# Designing a minibinder against a stress-response A/B barrel protein

The surface covered by the binder ran from a helical stretch of the target onto a neighbouring strand, with nonpolar side chains lying among charged and polar ones. The target was a stress-response A/B barrel domain-containing protein from Planctomycetia, and the binder was a helical miniprotein of 80 residues.

Target sequence: MIEHTVTFRLKPNLKPEVANDFLQVASELANIQGVREFAIRRQVSPKCAHAFGITMKFASQAEYDHYSSHPLHEAFVKNYWLTHVEDFQEADFQPLEARNRT

Starting binder: QRAERPFTPQEEALKRALESMEDPTKRRLALSYFESLRSRSPEARRRALRMFAEFFVEVGERPGGSLSPEAREFRDRYAQ

Folding the sequences together gives this model.
Amino acid sequence: MIEHTVTFRLKPNLKPEVANDFLQVASELANIQGVREFAIRRQVSPKCAHAFGITMKFASQAEYDHYSSHPLHEAFVKNYWLTHVEDFQEADFQPLEARNRT
Amino acid sequence: QRAERPFTPQEEALKRALESMEDPTKRRLALSYFESLRSRSPEARRRALRMFAEFFVEVGERPGGSLSPEAREFRDRYAQ
């Protein structure tokens, strides 16, 4: 099981309707085959300036690769991520015991 | 554990094109995405090269838009 996480904030001058459109299109990534436990959340910690977080899980590297190369994901990166995001931090996780080796 | 392959010369050319972007936020986002390709399949890399080539076409067509020599070379070489 791989967990893909990203926290981010949007450019400060985006109109509210543009910011809402970003989140709506991002939510559609949940529909890509292999994406599990997809969530978009609001940051509540005063220690982090990234207002939002997106998390999802994959059963395998193959499903993660399928997501990464999916036309919807690529369109989202090109049309939304690269142009609307002010700052971000990505972190991917798997179980601590390194299960998929041998 | 993911297989990590060296980037090919064309993929390294893309890296240089991305490093040449003047907008520091866009540059960091694009390079972060690019580095994720190190562990991706050859097919995923090829699709990402296409996506960035299209991105550079769109940038070059915008009013006031311009491409660095590196980005223009990558775009032109990929389109052939």
């Amino acid at each position: 099981m791989i967990e893909h996480t990203v926290t981010f904030r949007l450019k400060p001058n985006l109109k509210p309707e543009v910011a809402n459109d970003f989140l709506q299109v991002a939510s559609e990534l949940a529909n890509i085959q292999g994406v599990r436990e997809f969530a978009i959340r609001r940051q509540v910690s005063p220690k982090c300036a990234h207002a939002f977080g997106i998390t999802m899980k994959f059963a395998s590297q193959a499903e993660y690769d399928h997501y990464s190369s999916h036309p919807l994901h690529e369109a989202f990166v090109k049309n939304y991520w690269l142009t609307h995001v002010e700052d971000f931090q990505e972190a991917d996780f798997q179980p601590l015991e390194a299960r998929n080796r041998t | 554990q993911r297989a990590e392959r060296p980037f090919t010369p064309q993929e390294e050319a893309l890296k240089r094109a991305l490093e040449s972007m003047e907008d520091p936020t866009k540059r960091r986002l694009a390079l972060s995405y690019f580095e994720s390709l190190r562990s991706r399949s050859p097919e995923a890399r090829r699709r990402a090269l296409r996506m960035f080539a299209e991105f550079f076409v769109e940038v070059g067509e915008r009013p006031g838009g311009s491409l660095s020599p590196e980005a223009r070379e990558f775009r032109d070489r990929y389109a052939q």

All structures and binding outcomes here were predicted from computed models, not measured. Each round mutated the template, meaning the best design so far, and was compared with it.

At the start, the binder's helix 2 set Leu29 against target Trp81, Leu82, Val85 and Phe88, and paired Arg28 with target Asp87. Its helix 3 lay along target Ser69, Lys78 and Leu82.

## Helices 2 and 3 and their flanks

Round 1 combined S39R and R47E, and predicted binding was about the same, so the template stayed. In helix 3, Arg47 had hydrogen-bonded to the side chain and backbone of target Ser69, whereas Glu47 merely rested against it. Position 39 in helix 2 made no lasting contact in either form, and binder Arg28 lost its packing against target Phe88. The hydrogen bonds seemed dispensable in this setting.

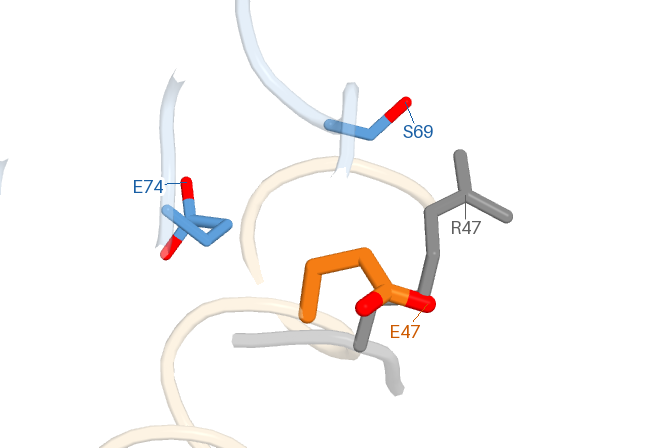
R47E beside target Ser69 and Glu74, with the old side chain in gray, the new one in orange and target residues in blue. Only one of the repeated predictions is pictured each time, with dashes for its possible hydrogen bonds; the text follows the consensus of the predictions, so the two can differ.

Round 2 tried S32R with Y33F, both in helix 2, and the pair was predicted to bind worse. Ser32 had only grazed target Phe88 and Glu90, while Tyr33 lay against target Val77. The variant could not be placed reliably, leaving open whether the added bulk and charge or the missing hydroxyl was responsible.

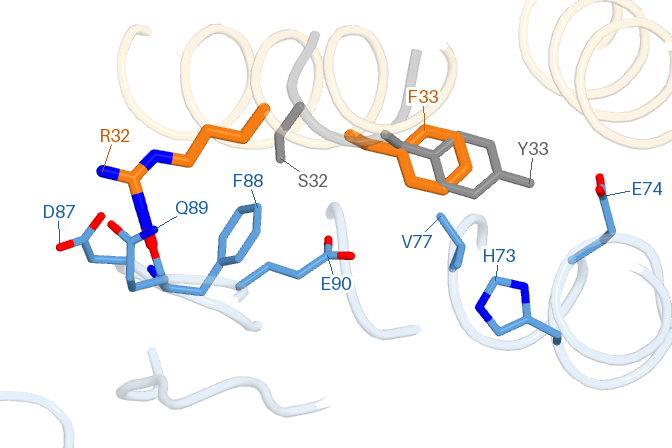
S32R and Y33F, with target residues including Val77, Phe88 and Glu90.

Round 3, R50E in helix 3, came out level with the template and was not kept. Neither side chain held a steady contact with the target, which probably explained why reversing the charge mattered so little.

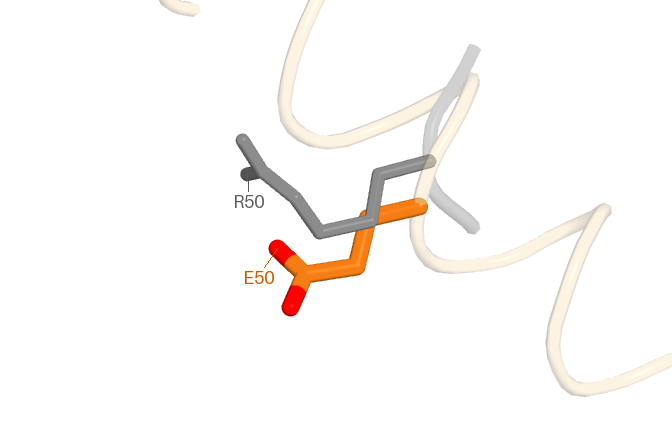
R50E, with no target residue near enough to be drawn.

Round 4 paired R2H with A30T and underperformed in silico. Arg2, in the N-terminal loop, had leaned on target Gln61, and Ala30 in helix 2 had scarcely reached target Leu82. No dependable pose emerged, and the loss could not be assigned to either mutation.

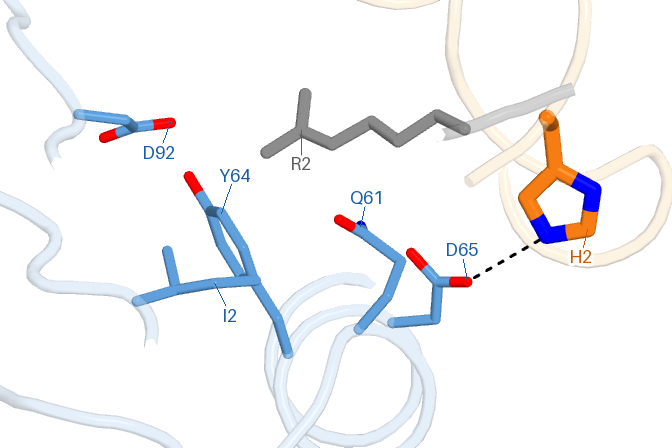
R2H near target Gln61, Tyr64 and Asp65.

Round 5 introduced A30F, which was predicted to bind far better and became the template. Where the alanine methyl had fallen short, the phenyl ring packed against target Leu82. The pose also shifted: binder Tyr33 reached the same leucine, and binder Arg40 exchanged its contact with target Ser68 for a salt bridge to target Glu90. Fuller burial of the leucine plausibly helped outweigh the costs, for binder Leu29 left target Trp81, and binder Arg28 left target Phe88 and approached the like charge of target Arg9.

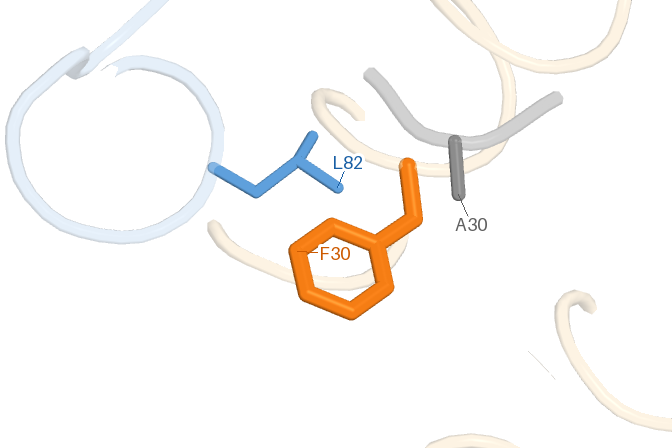
A30F beside target Leu82.

Round 6, S32W, came out behind the new template. Ser32 had rested on target Phe88; the tryptophan kept that contact, reached target Trp81 and hydrogen-bonded to target Glu90. But the binder moved. Its Arg28 escaped target Arg9 and engaged target Phe88, while its Lys26 neared the positive target Lys11, its Arg40 lost the salt bridge, and its Ser41 parted from target Asp65. The large ring appeared to gain local contacts at the expense of the overall fit.

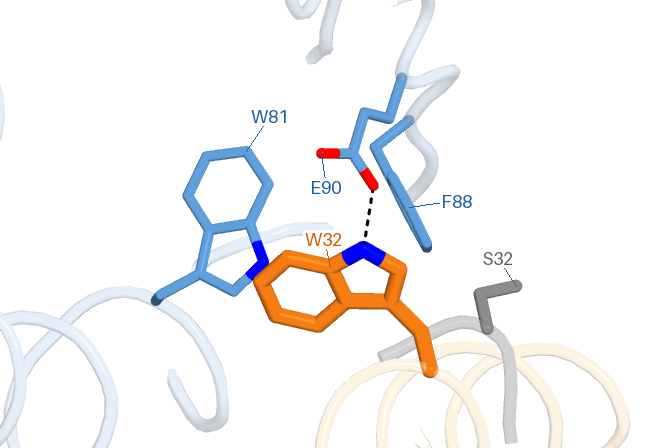
S32W with target Trp81, Phe88 and Glu90.

## The target's helical face and adjoining strand

Round 7 made R47K and F52Y in helix 3, and predicted binding was far weaker. In the template, Arg47 hydrogen-bonded to the backbone of target Ser69 and formed a salt bridge with target Glu74, while Phe52 touched target Leu82. The variant had no trustworthy pose. Lysine may have lacked the reach of arginine, or the tyrosine hydroxyl may have suited a nonpolar site poorly, but the effects were not separated.

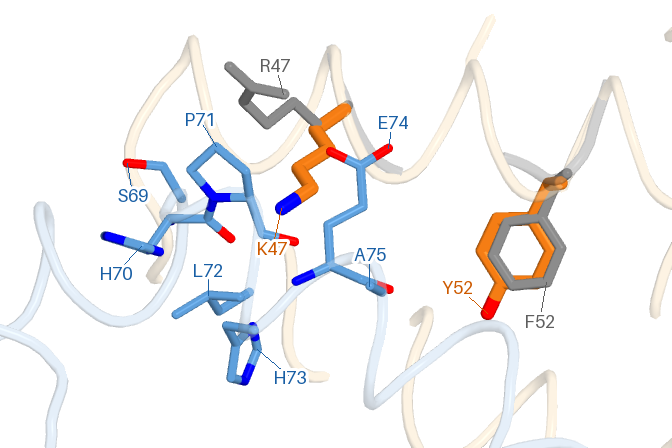
R47K and F52Y overlaid on the template's pose, with target residues including Ser69 and Glu74.

Round 8, R28L in helix 2, was predicted to bind far worse. Arg28 had sat near target Arg9 but also formed a salt bridge with target Asp87. Leucine could offer no such pairing, and the model settled on no clear placement. This charged edge seemed a poor home for a hydrophobic side chain, even one that removed a repulsion.

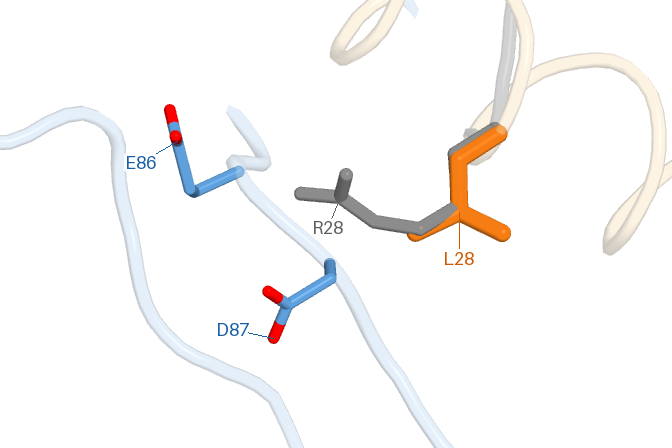
R28L overlaid on the template's pose, near target Glu86 and Asp87.

Round 9 tested A44G, which fell far behind in the prediction. Ala44 in helix 3 had fitted against target Ser69, and with glycine the pose became uncertain. Losing the methyl group may have cost both a close contact and helix stability, since glycine makes a backbone more flexible.

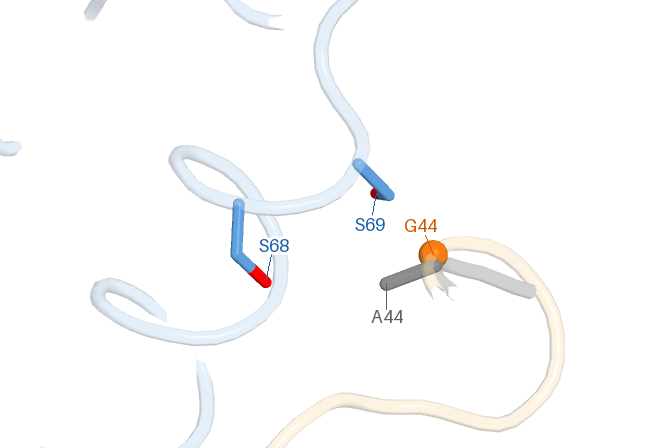
A44G beside target Ser68 and Ser69.

In round 10, M51R underperformed by a wide margin in silico. Met51 had extended from helix 3 across target Val77, Lys78 and Leu82. The variant gave no reliable structure of the complex, but a positive charge was probably unwelcome between hydrophobic residues and a lysine.

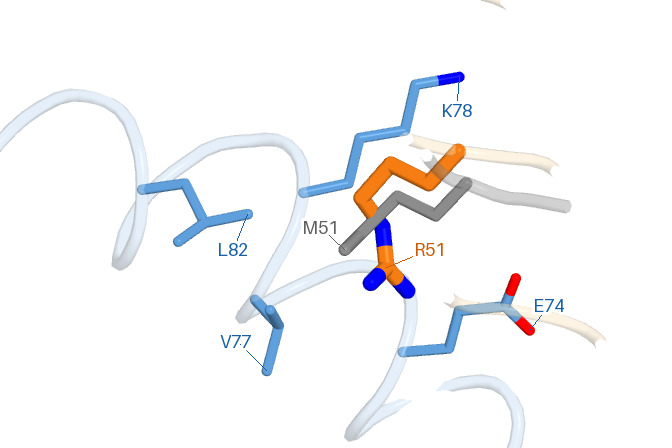
M51R with target Glu74, Val77, Lys78 and Leu82.

## Helix 2 and the following loop

Round 11, T25S, was predicted to bind better and was carried forward. Thr25 in helix 2 had simply pressed against target Glu86, whereas serine hydrogen-bonded to it. Without the neighbouring methyl group, the hydroxyl may have been freer to point toward the carboxylate.

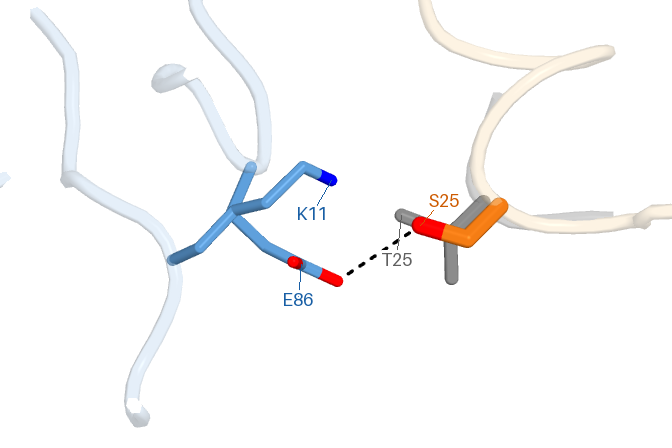
T25S near target Lys11 and Glu86.

Round 12 joined F34L to R40K and came out ahead in the prediction, so both entered the template. In the loop, Lys40 preserved arginine's salt bridge to target Glu90 and added packing against target Tyr64, as the aliphatic stem of a lysine can. Position 34 in helix 2 had no stable target contact before or after. The visible gain lay at position 40, but an effect of Leu34 within the binder could not be excluded.

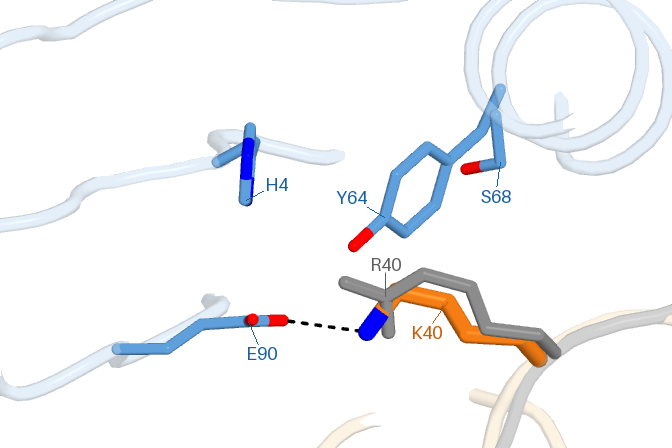
R40K with target His4, Tyr64, Ser68 and Glu90.

Round 13 brought L29K and S36T, and predicted binding was much weaker. Leu29 had nestled among target Leu82, Val85 and Phe88, while Ser36, further along helix 2, only brushed target Glu90. No convincing pose remained. A charge in the hydrophobic patch was the likelier cause, although neither mutation was tested alone.

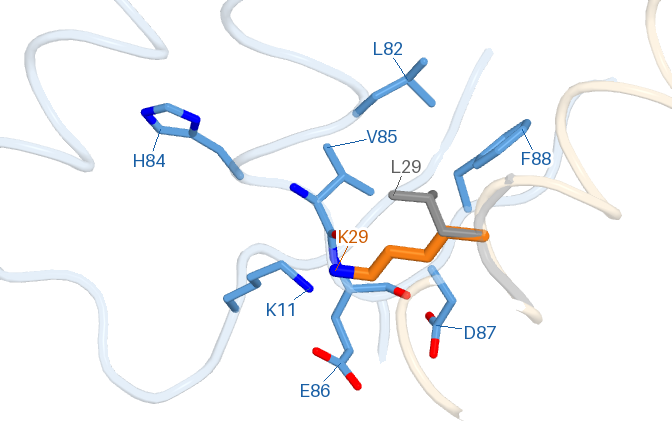
L29K overlaid on the template's pose, with target residues including Leu82, Val85 and Phe88.

Round 14 tried S32R alone, which left predicted binding essentially unchanged and was not adopted. Like serine, arginine packed against target Phe88, and it added a hydrogen bond to that residue's backbone and a salt bridge to target Asp87. However, binder Ser25 lost its bond to target Glu86, and binder Lys40 left target Tyr64. The gains and losses apparently cancelled.

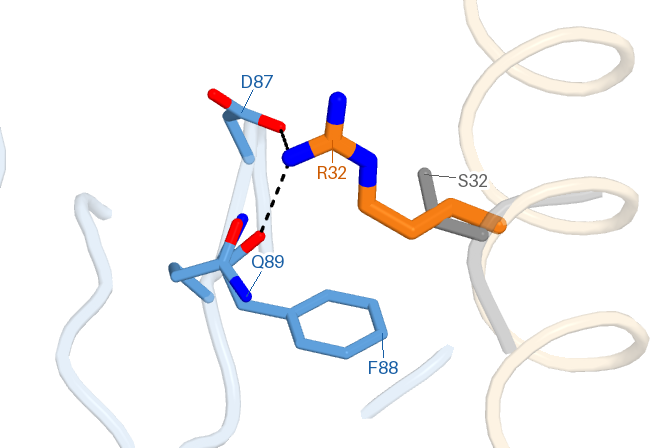
S32R beside target Asp87, Phe88 and Gln89.

## Around target Leu82 and Ser69

Round 15, L29F, was predicted to bind far worse. The ring retained leucine's contacts with target Leu82, Val85 and Phe88 and added target Trp81, but binder Phe52 lost target Leu82 and binder Lys40 lost target Tyr64. The bulkier side chain may have disturbed the fit elsewhere, though the contacts only partly explained so large a drop.

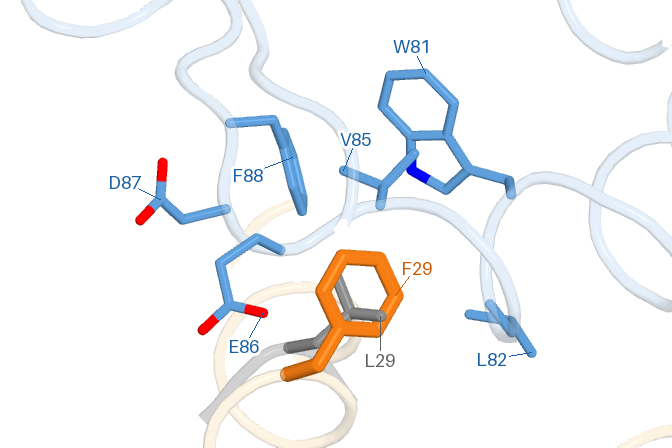
L29F among target Trp81, Leu82, Val85 and Phe88.

Round 16 introduced M51K and came out far behind in the prediction. Lysine still lay against target Val77 and Lys78 but lacked methionine's contact with target Leu82, and a new salt bridge from binder Arg2 to target Asp92 did not compensate. As with arginine earlier, the site seemed to disfavor a positive charge in place of a nonpolar tip.

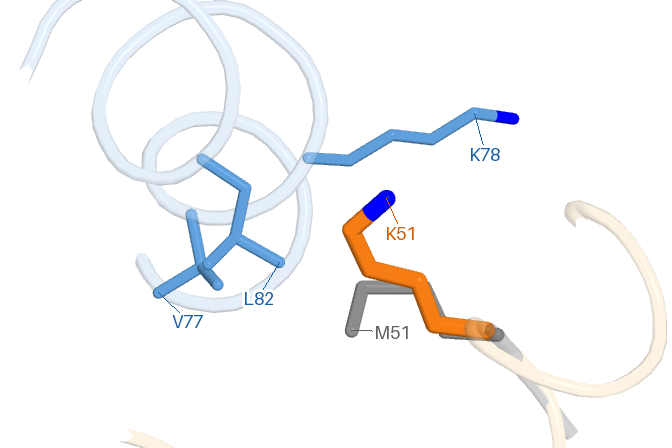
M51K with target Val77, Lys78 and Leu82.

Round 17 combined F30M and E43G and heavily underperformed in silico. Phe30 had covered target Leu82, and Glu43 in helix 3 had touched target Ser69. The variant's placement was uncertain. Either the loss of the rigid ring or a helix loosened by glycine could have been responsible.

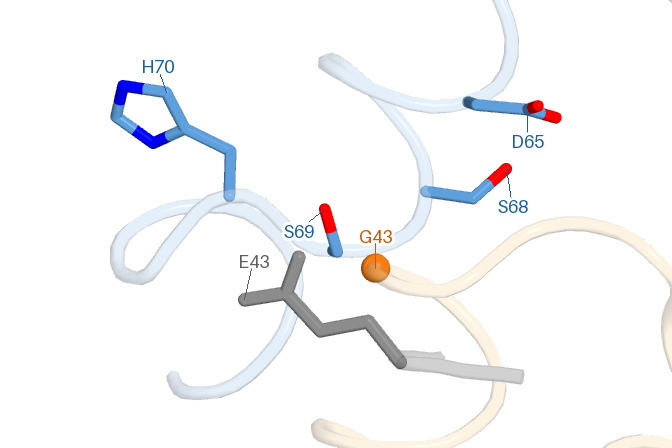
E43G overlaid on the template's pose, near target Asp65, Ser68, Ser69 and His70.

## The whole interface

The best design was the template from round 12, carrying T25S, A30F, F34L and R40K. It was predicted to bind far better than the starting binder, and its interface was modelled with confidence.

Final binder: QRAERPFTPQEEALKRALESMEDPSKRRLFLSYLESLRSKSPEARRRALRMFAEFFVEVGERPGGSLSPEAREFRDRYAQ

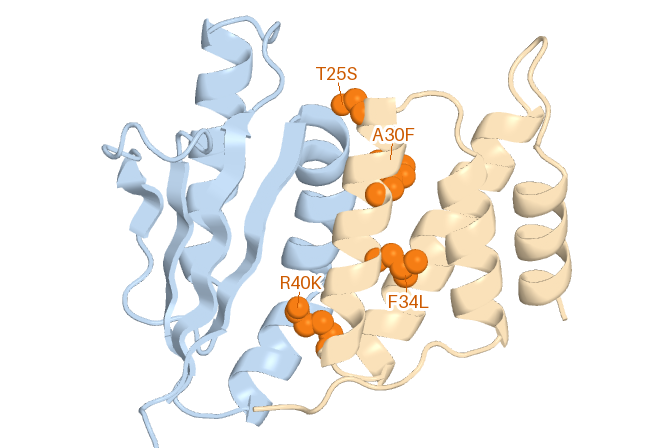
The final complex, with the target in pale blue, the binder in pale orange and side chains that differ from the start as orange spheres.

Above all, the predictions favored a nonpolar cover over target Leu82 and its neighbours Val77, Val85 and Phe88. The binder supplied it with an aromatic ring at position 30, leucine rather than phenylalanine at 29 and an uncharged methionine at 51, supported by Tyr33 and Phe52.

Around that core, they favored serine at binder position 25, which in the final model hydrogen-bonded to target Lys11 and Glu86, and alanine at 44 against target Ser68 and Ser69. Arginine was preferred to leucine at 28, although its salt bridge was absent from the final model. Binder Lys40 and Arg47 met target Glu90 and Glu74 respectively, but these positions were only ever changed alongside others, so their requirements were less certain.

The predictions argued against positive charge in the hydrophobic patch, glycine early in helix 3, and bulky rings at binder positions 29 and 32, which added contacts locally while others were lost across the interface.